Scientist: The site has an arginine projecting from a helix, right beside an aspartate. What protein is this, and what faces it?

Colleague: The target is an antibiotic biosynthesis monooxygenase from Actinomycetes, possibly just one domain of it, and the binder is a nanobody. Every structure and outcome here is computed, so binding is a prediction from the modelled interface, never a measurement.

Scientist: The target sequence is: MNESSAYVQVATIVAKTGDEDAVGRLLSECVAPSRAEAGVLRYDLARSARDPRRFVVYEVYRDRAARDAHRDSEHVQRLIVGDVLKRAETVEIAPFVPVSELV

The starting nanobody, numbered sequentially rather than by an antibody scheme, is: EVQLQASGGGLVQPGGSLRLSCAASGITGTILAMSWYRQAPGKQREVVATIFSSGSTYYQDSVEGRFTISRDMAKNTVYLQMNSLKPEDTAVYFCNAIVEGSTVNDYWGQGTQVTVSS

The two are predicted to dock like this:
């Protein structure tokens, strides 16, 4: 794997009040099919210990093309774009560059 | 700033057709989806059709087979071809875009009235 081409991003989702459990279920449902994508090296979902409306997804892709394929996948379009995004108060997506070796 | 301009509404007889257009300008990110919503008097706004960045589509059951959503990528314009119109399709139609930048935001156009009556 070429470390210099890896695409890392963190998505932070804050659910609207009352939608936090639905958002959690939809994000959880998205994990297994995302991890099954050939270009997805890591896809880890966590919920804030302090704010139950807040979720983060740590995402590592083989390259930018793999990240774009994930965005266009059936499961992301159905679960995230078609549902989670309608229940979210905010969604932030930030790219990162690997500093430590990817395992 | 992102702006959506919807047009193409009007008065039509049952069984007739209309084509709605929605042109997006000021896009500074990736369009994840564009949608048509409608709101009839006394009802909540509801999604009618969506076209995703992949080109795949979604339709509300009541319009599937009669309405077709499409997009002209070069013009950042989404269309709704509405065939076999029924009185229950009467509503104000709104276009919506979900855009990914550093944040993901949705944007709404002004409504365009569609009236189906004899």

How do they meet?

Colleague: That pair is target R71 and D72, on a helical surface that includes R67, Q77, V81 and L85. Binder L32, in CDR1, rests against R71 and V81. In CDR2, F52 lies on Q77 and V81, S53 hydrogen-bonds to D72, and S54 and S56 to Q77. In CDR3, E100 forms a salt bridge with R67, while S102 and V104 pair their backbones with a target strand at I93 and V91.

Scientist: What is the expected binding outcome of the first step, T30Y/F52Y?

Colleague: Probably improved binding, so this becomes the current lead. In CDR1, T30 only grazes target R71, whereas Y30 lies against it and hydrogen-bonds to both R71 and D72. Y52 keeps the phenylalanine's contacts with target Q77 and V81. The new contacts point to Y30, but the mutations arrive together, so the credit can't be divided.

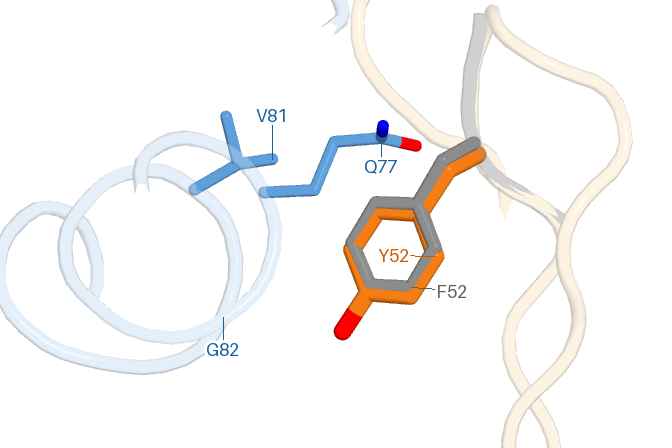
F52Y near target Q77, V81 and G82, with the old side chain gray, the new one orange and target residues blue. Here and below, any dashes link polar atoms that lie close in one sampled model; the text goes by what most predictions agree on, which may be fewer bonds.

Scientist: Does I98F/V99I cost us anything in binding?

Colleague: Yes, a large predicted loss, and both are dropped. In the lead's CDR3, I98 just brushes target V81 and L85, and V99 makes no consistent contact. The variant has no reliable placement on the target. Extra bulk might disturb the loop, but this step can't say which mutation matters.

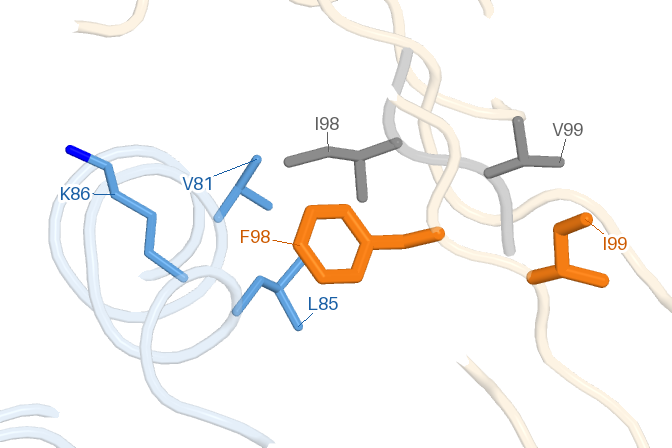
I98F/V99I with target V81, L85 and K86.

Scientist: Would Y30I hurt how this binder sticks?

Colleague: Yes, it's predicted to hurt, so Y30 stays. Isoleucine hardly reaches target R71, and the hydrogen bonds to R71 and D72 disappear. With only one mutation involved, this shows that the tyrosine contributes, probably because its ring lies along the arginine while its hydroxyl serves the polar groups.

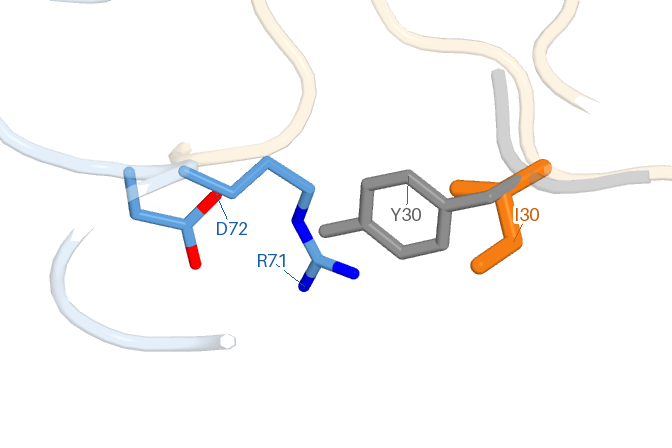
Y30I with target R71 and D72.

Scientist: Is complex formation favoured or disfavoured by I98F/S102R?

Colleague: Favoured in the prediction, and both mutations join the lead. Where I98 made glancing contact, F98 settles against target L85 and K86. R102 keeps the serine's backbone bond to target I93 and adds a salt bridge with neighbouring E92. Either could supply the gain. Since F98 is accommodated here, the earlier loss probably involves V99I, alone or in combination.

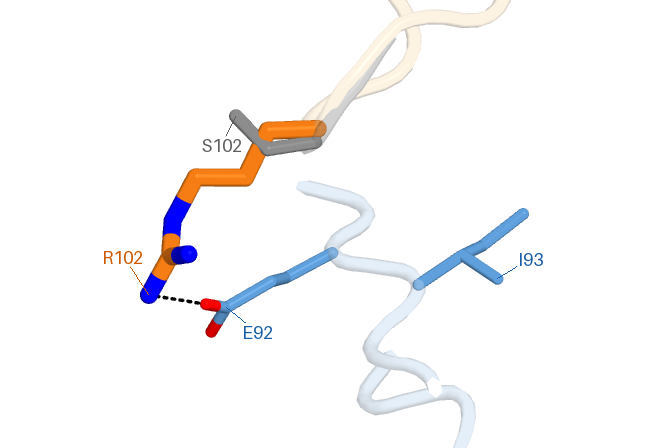
S102R with target E92 and I93.

Scientist: Would A33L/Y52R help or hurt the interaction?

Colleague: Hurt, badly, by the prediction, and the lead is unchanged. Binder A33 only skims target V81, while Y52 covers V81 and Q77. No dependable complex emerges with the replacements. Leucine may crowd a small space, or arginine may put charge on a nonpolar spot.

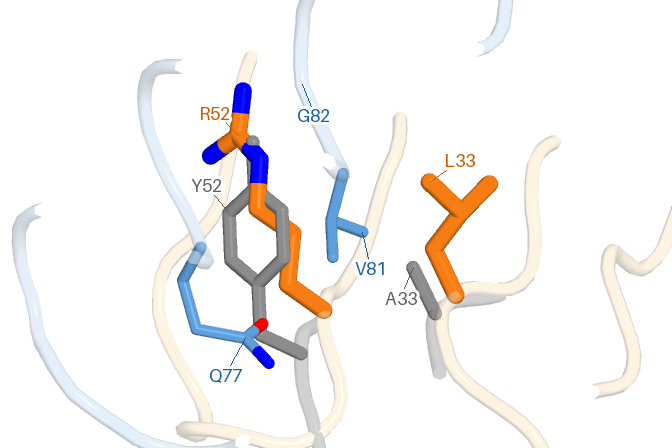
A33L/Y52R with target Q77, V81 and G82.

Scientist: Where does R102M/V104M land relative to the current lead?

Colleague: Far below it in predicted binding, with no well-defined arrangement, so neither is kept. Both binder residues bond to the target strand through their backbones. R102 also pairs with E92, and V104 nestles against L85 and V91. Methionine can't form that salt bridge, and it lacks the branching that suits valine to a strand. Either loss could plausibly loosen this edge.

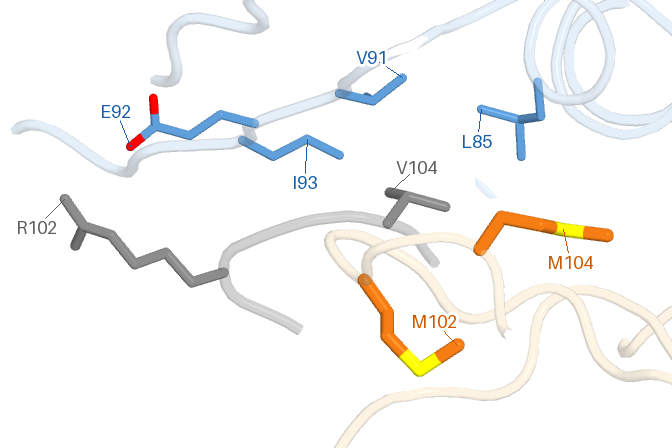
R102M/V104M laid onto the earlier design's pose, with target L85, V91, E92 and I93.

Scientist: What outcome is expected for S54D?

Colleague: Probably much weaker binding, so the serine remains. Binder S54 hydrogen-bonds to target Q77, and with aspartate the model can't settle on a docking position. Target D72 is close by, so repulsion between the acids is a reasonable guess, as is the loss of a hydrogen-bond donor.

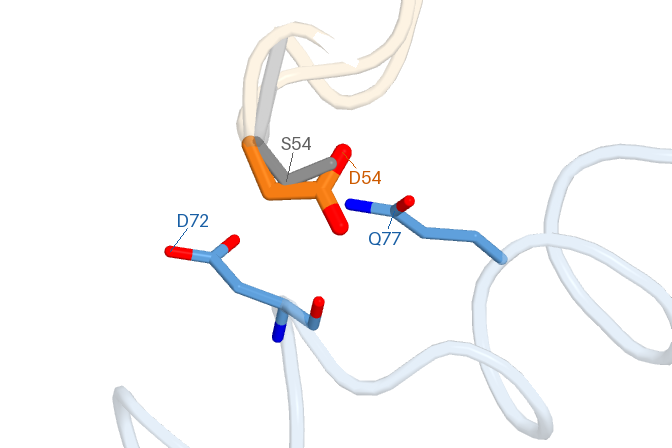
S54D laid onto the earlier design's pose, with target D72 and Q77.

Scientist: Is there a binding cost to S54V/V104L?

Colleague: Yes, a heavy predicted one, and we keep the lead. Valine removes binder S54's hydroxyl, which bonds to target Q77. Leucine reshapes the side chain that fits against target L85 and V91. The resulting complex is too uncertain to read. Each position has been changed in another unfavourable variant, so both are suspects.

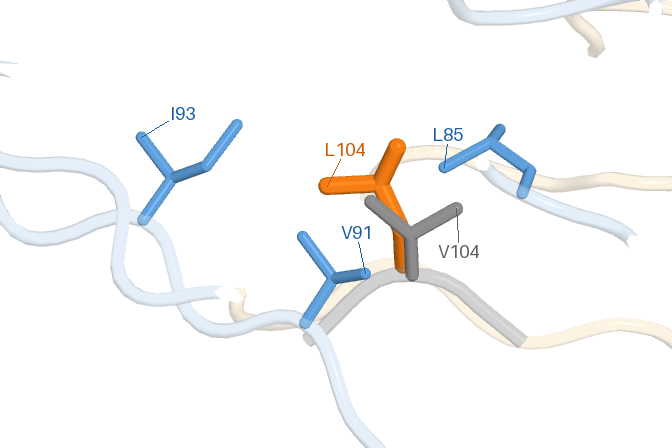
V104L with target L85, V91 and I93.

Scientist: Would Y30W/S53Q hurt its hold on the target?

Colleague: Yes, it's predicted to hurt greatly, and the pair is set aside. In the lead, Y30 leans on target R71 and bonds to D72, while S53 bonds to D72 and Q77. Both replacements are larger, and the variant finds no convincing fit. They may overfill the space around D72, though we can't separate their effects.

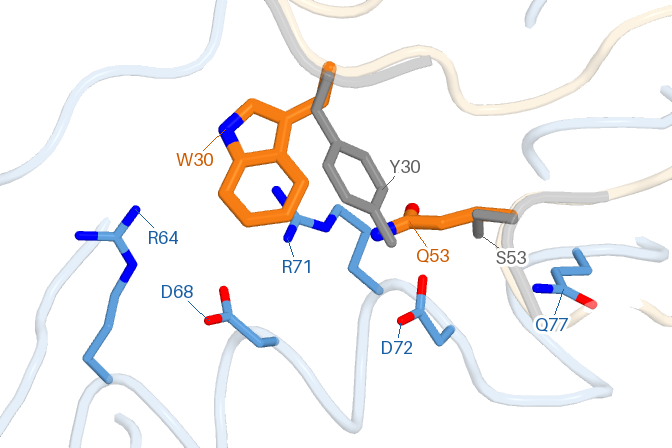
Y30W/S53Q laid onto the earlier design's pose, with target R64, D68, R71, D72 and Q77.

Scientist: Does Y30R/F98L favour or disfavour the complex?

Colleague: It strongly disfavours it in the model, so both rings stay. The binder gives up Y30 against target R71 and D72, and F98 against L85 and K86, and its placement becomes uncertain. Arginine could be repelled by R71, and leucine may cover less surface than phenylalanine, but neither idea is tested alone.

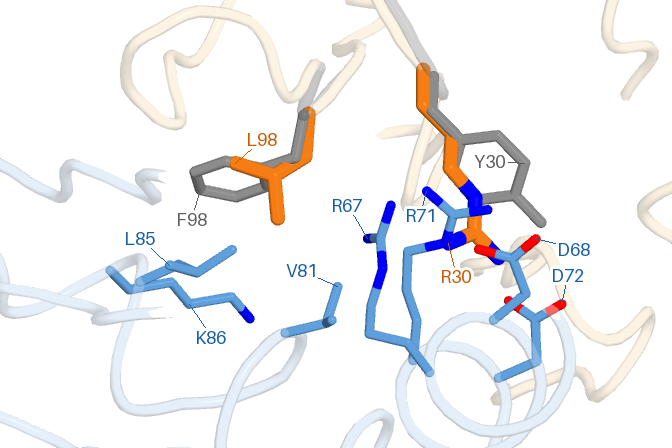
Y30R/F98L laid onto the earlier design's pose, with target R67, D68, R71, D72, V81, L85 and K86.

Scientist: Would Y58K help or hurt?

Colleague: Help, according to the prediction, and it's carried into the current lead. Binder position 58 is in CDR2, but neither tyrosine nor lysine makes lasting contact with the target. The contacts don't explain this gain.

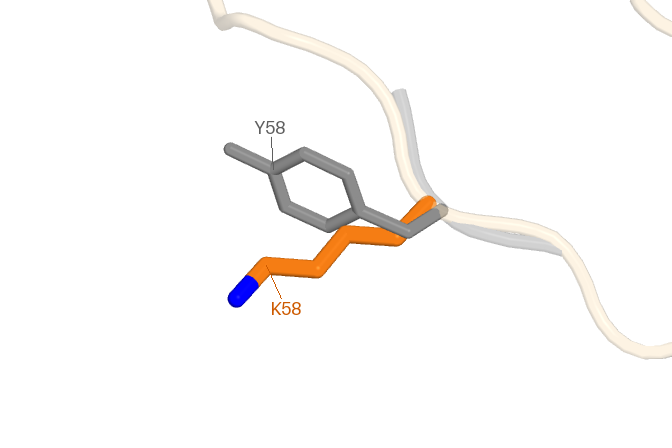
Y58K, with no target residue close enough to be drawn.

Scientist: Where does Y52E fall against the current lead?

Colleague: Far below it in expected binding, so Y52 is retained. Its ring rests on target Q77 and V81, and with glutamate there is no trustworthy model of the complex. Phenylalanine and tyrosine both sit here, while both variants with a charge fare poorly. That suggests this patch prefers a flat, uncharged cover.

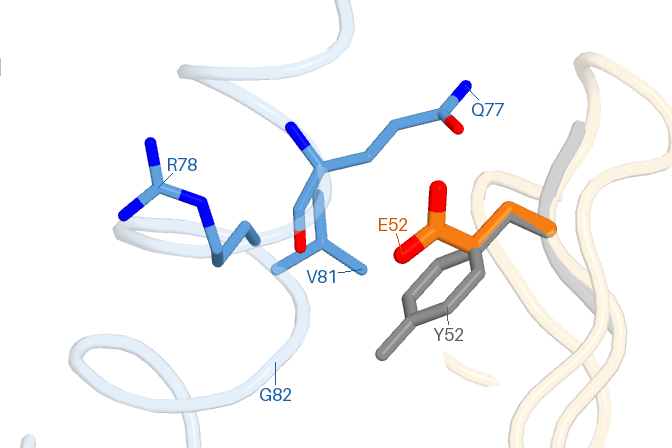
Y52E laid onto the earlier design's pose, with target Q77, R78, V81 and G82.

Scientist: What should we expect from F98Y?

Colleague: Probably unchanged binding, so the lead keeps F98. Tyrosine still touches target L85, though the contact with K86 drops out. The ring against L85 seems sufficient, and the hydroxyl brings no evident benefit.

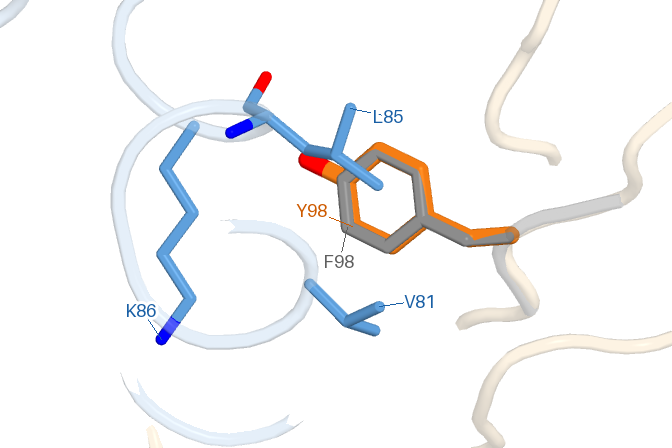
F98Y with target V81, L85 and K86.

Scientist: Does Y30D cost us any binding?

Colleague: Yes, the model expects a loss, and it isn't adopted. D30 still touches target R71 and forms a salt bridge with it, but the hydrogen bond to D72 goes. Elsewhere, binder S54 gains contact with D72, while L32 loses V81 and S56 loses its bond to Q77. The binder seems to shift, so an attractive charge pair can come at the expense of the wider fit.

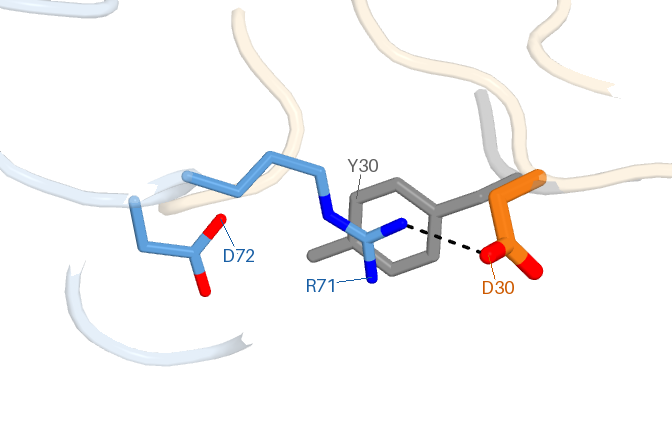
Y30D with target R71 and D72.

Scientist: Would Y30K/S54D make it stick less well?

Colleague: Yes, much less well in the prediction, and the lead stands. The mutations replace binder Y30 at target R71 and D72, and S54 at Q77, leaving no clear binding geometry. Lysine beside R71 looks unfavourable, but S54D already causes a large loss by itself, so we learn little about the lysine.

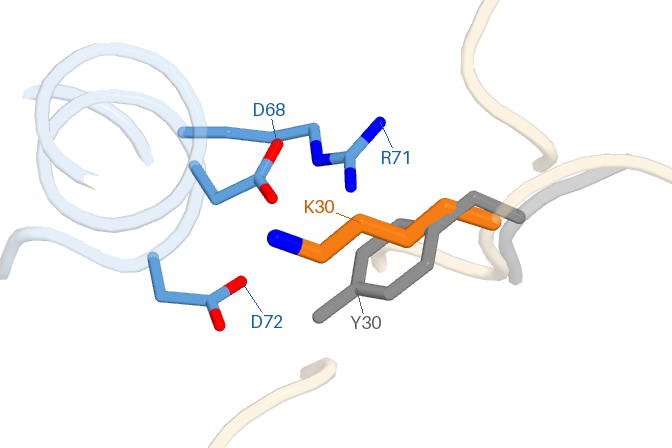
Y30K laid onto the earlier design's pose, with target D68, R71 and D72.

Scientist: Is the complex favoured or disfavoured by Y30N/S56W?

Colleague: Sharply disfavoured, the model says, so neither mutation goes forward. Asparagine lacks the ring that binder Y30 lays on target R71, and tryptophan puts a bulky group where S56 bonds to target Q77. The variant can't be placed with confidence. Lost contact, crowding or both may be responsible.

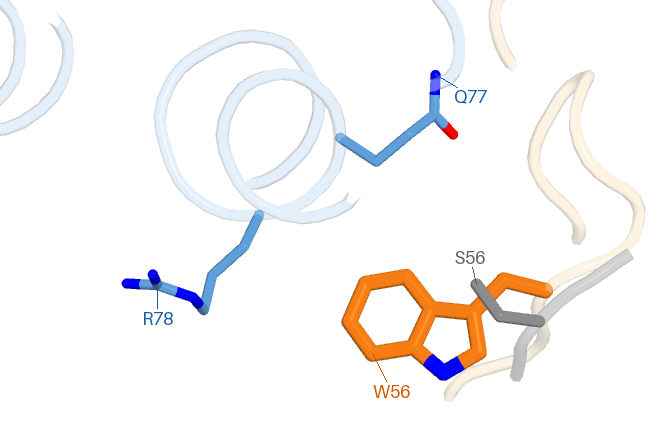
S56W with target Q77 and R78.

Scientist: Which design comes out best overall?

Colleague: The one carrying T30Y/F52Y/Y58K/I98F/S102R. Its modelled interface is confident, and its predicted binding is far better than the start's.

Its sequence is: EVQLQASGGGLVQPGGSLRLSCAASGITGYILAMSWYRQAPGKQREVVATIYSSGSTKYQDSVEGRFTISRDMAKNTVYLQMNSLKPEDTAVYFCNAFVEGRTVNDYWGQGTQVTVSS

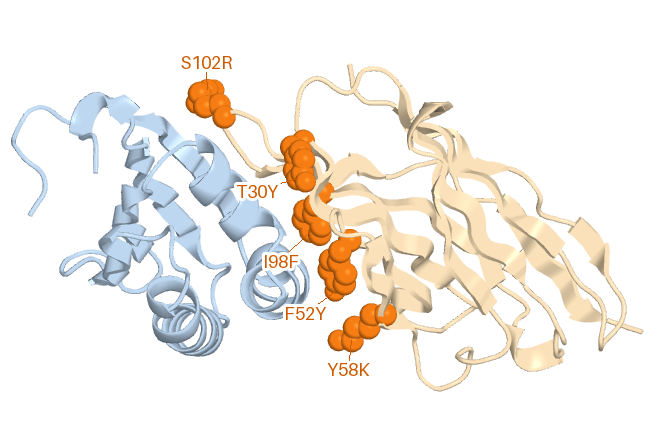
The whole final complex, with the target pale blue, the binder pale orange and side chains that differ from the start as orange spheres.

Scientist: So what does this target want from a binder?

Colleague: On the helices, the predictions favour aromatic rings: tyrosine at binder position 30 for target R71 and D72, a ring at 52 over Q77 and V81, and phenylalanine or tyrosine at 98 against L85. Binder L32 spans target R71 and V81, and small serines at 53, 54 and 56 supply hydrogen bonds to D72 and Q77.

Along the target strand, they favour backbone pairing, with binder R102 matching E92, T103 resting against it, and V104 fitting among L85, V91 and I93. Binder E100 balances target R67 and R71. Lysine at binder 58 is preferred for reasons the contacts don't reveal.

The clearest things to avoid, because single mutations show them, are acids at binder positions 30, 52 and 54, and isoleucine at 30. Larger side chains at 33, 53, 56, 99 and 104 also deserve caution, though that evidence comes only from paired mutations.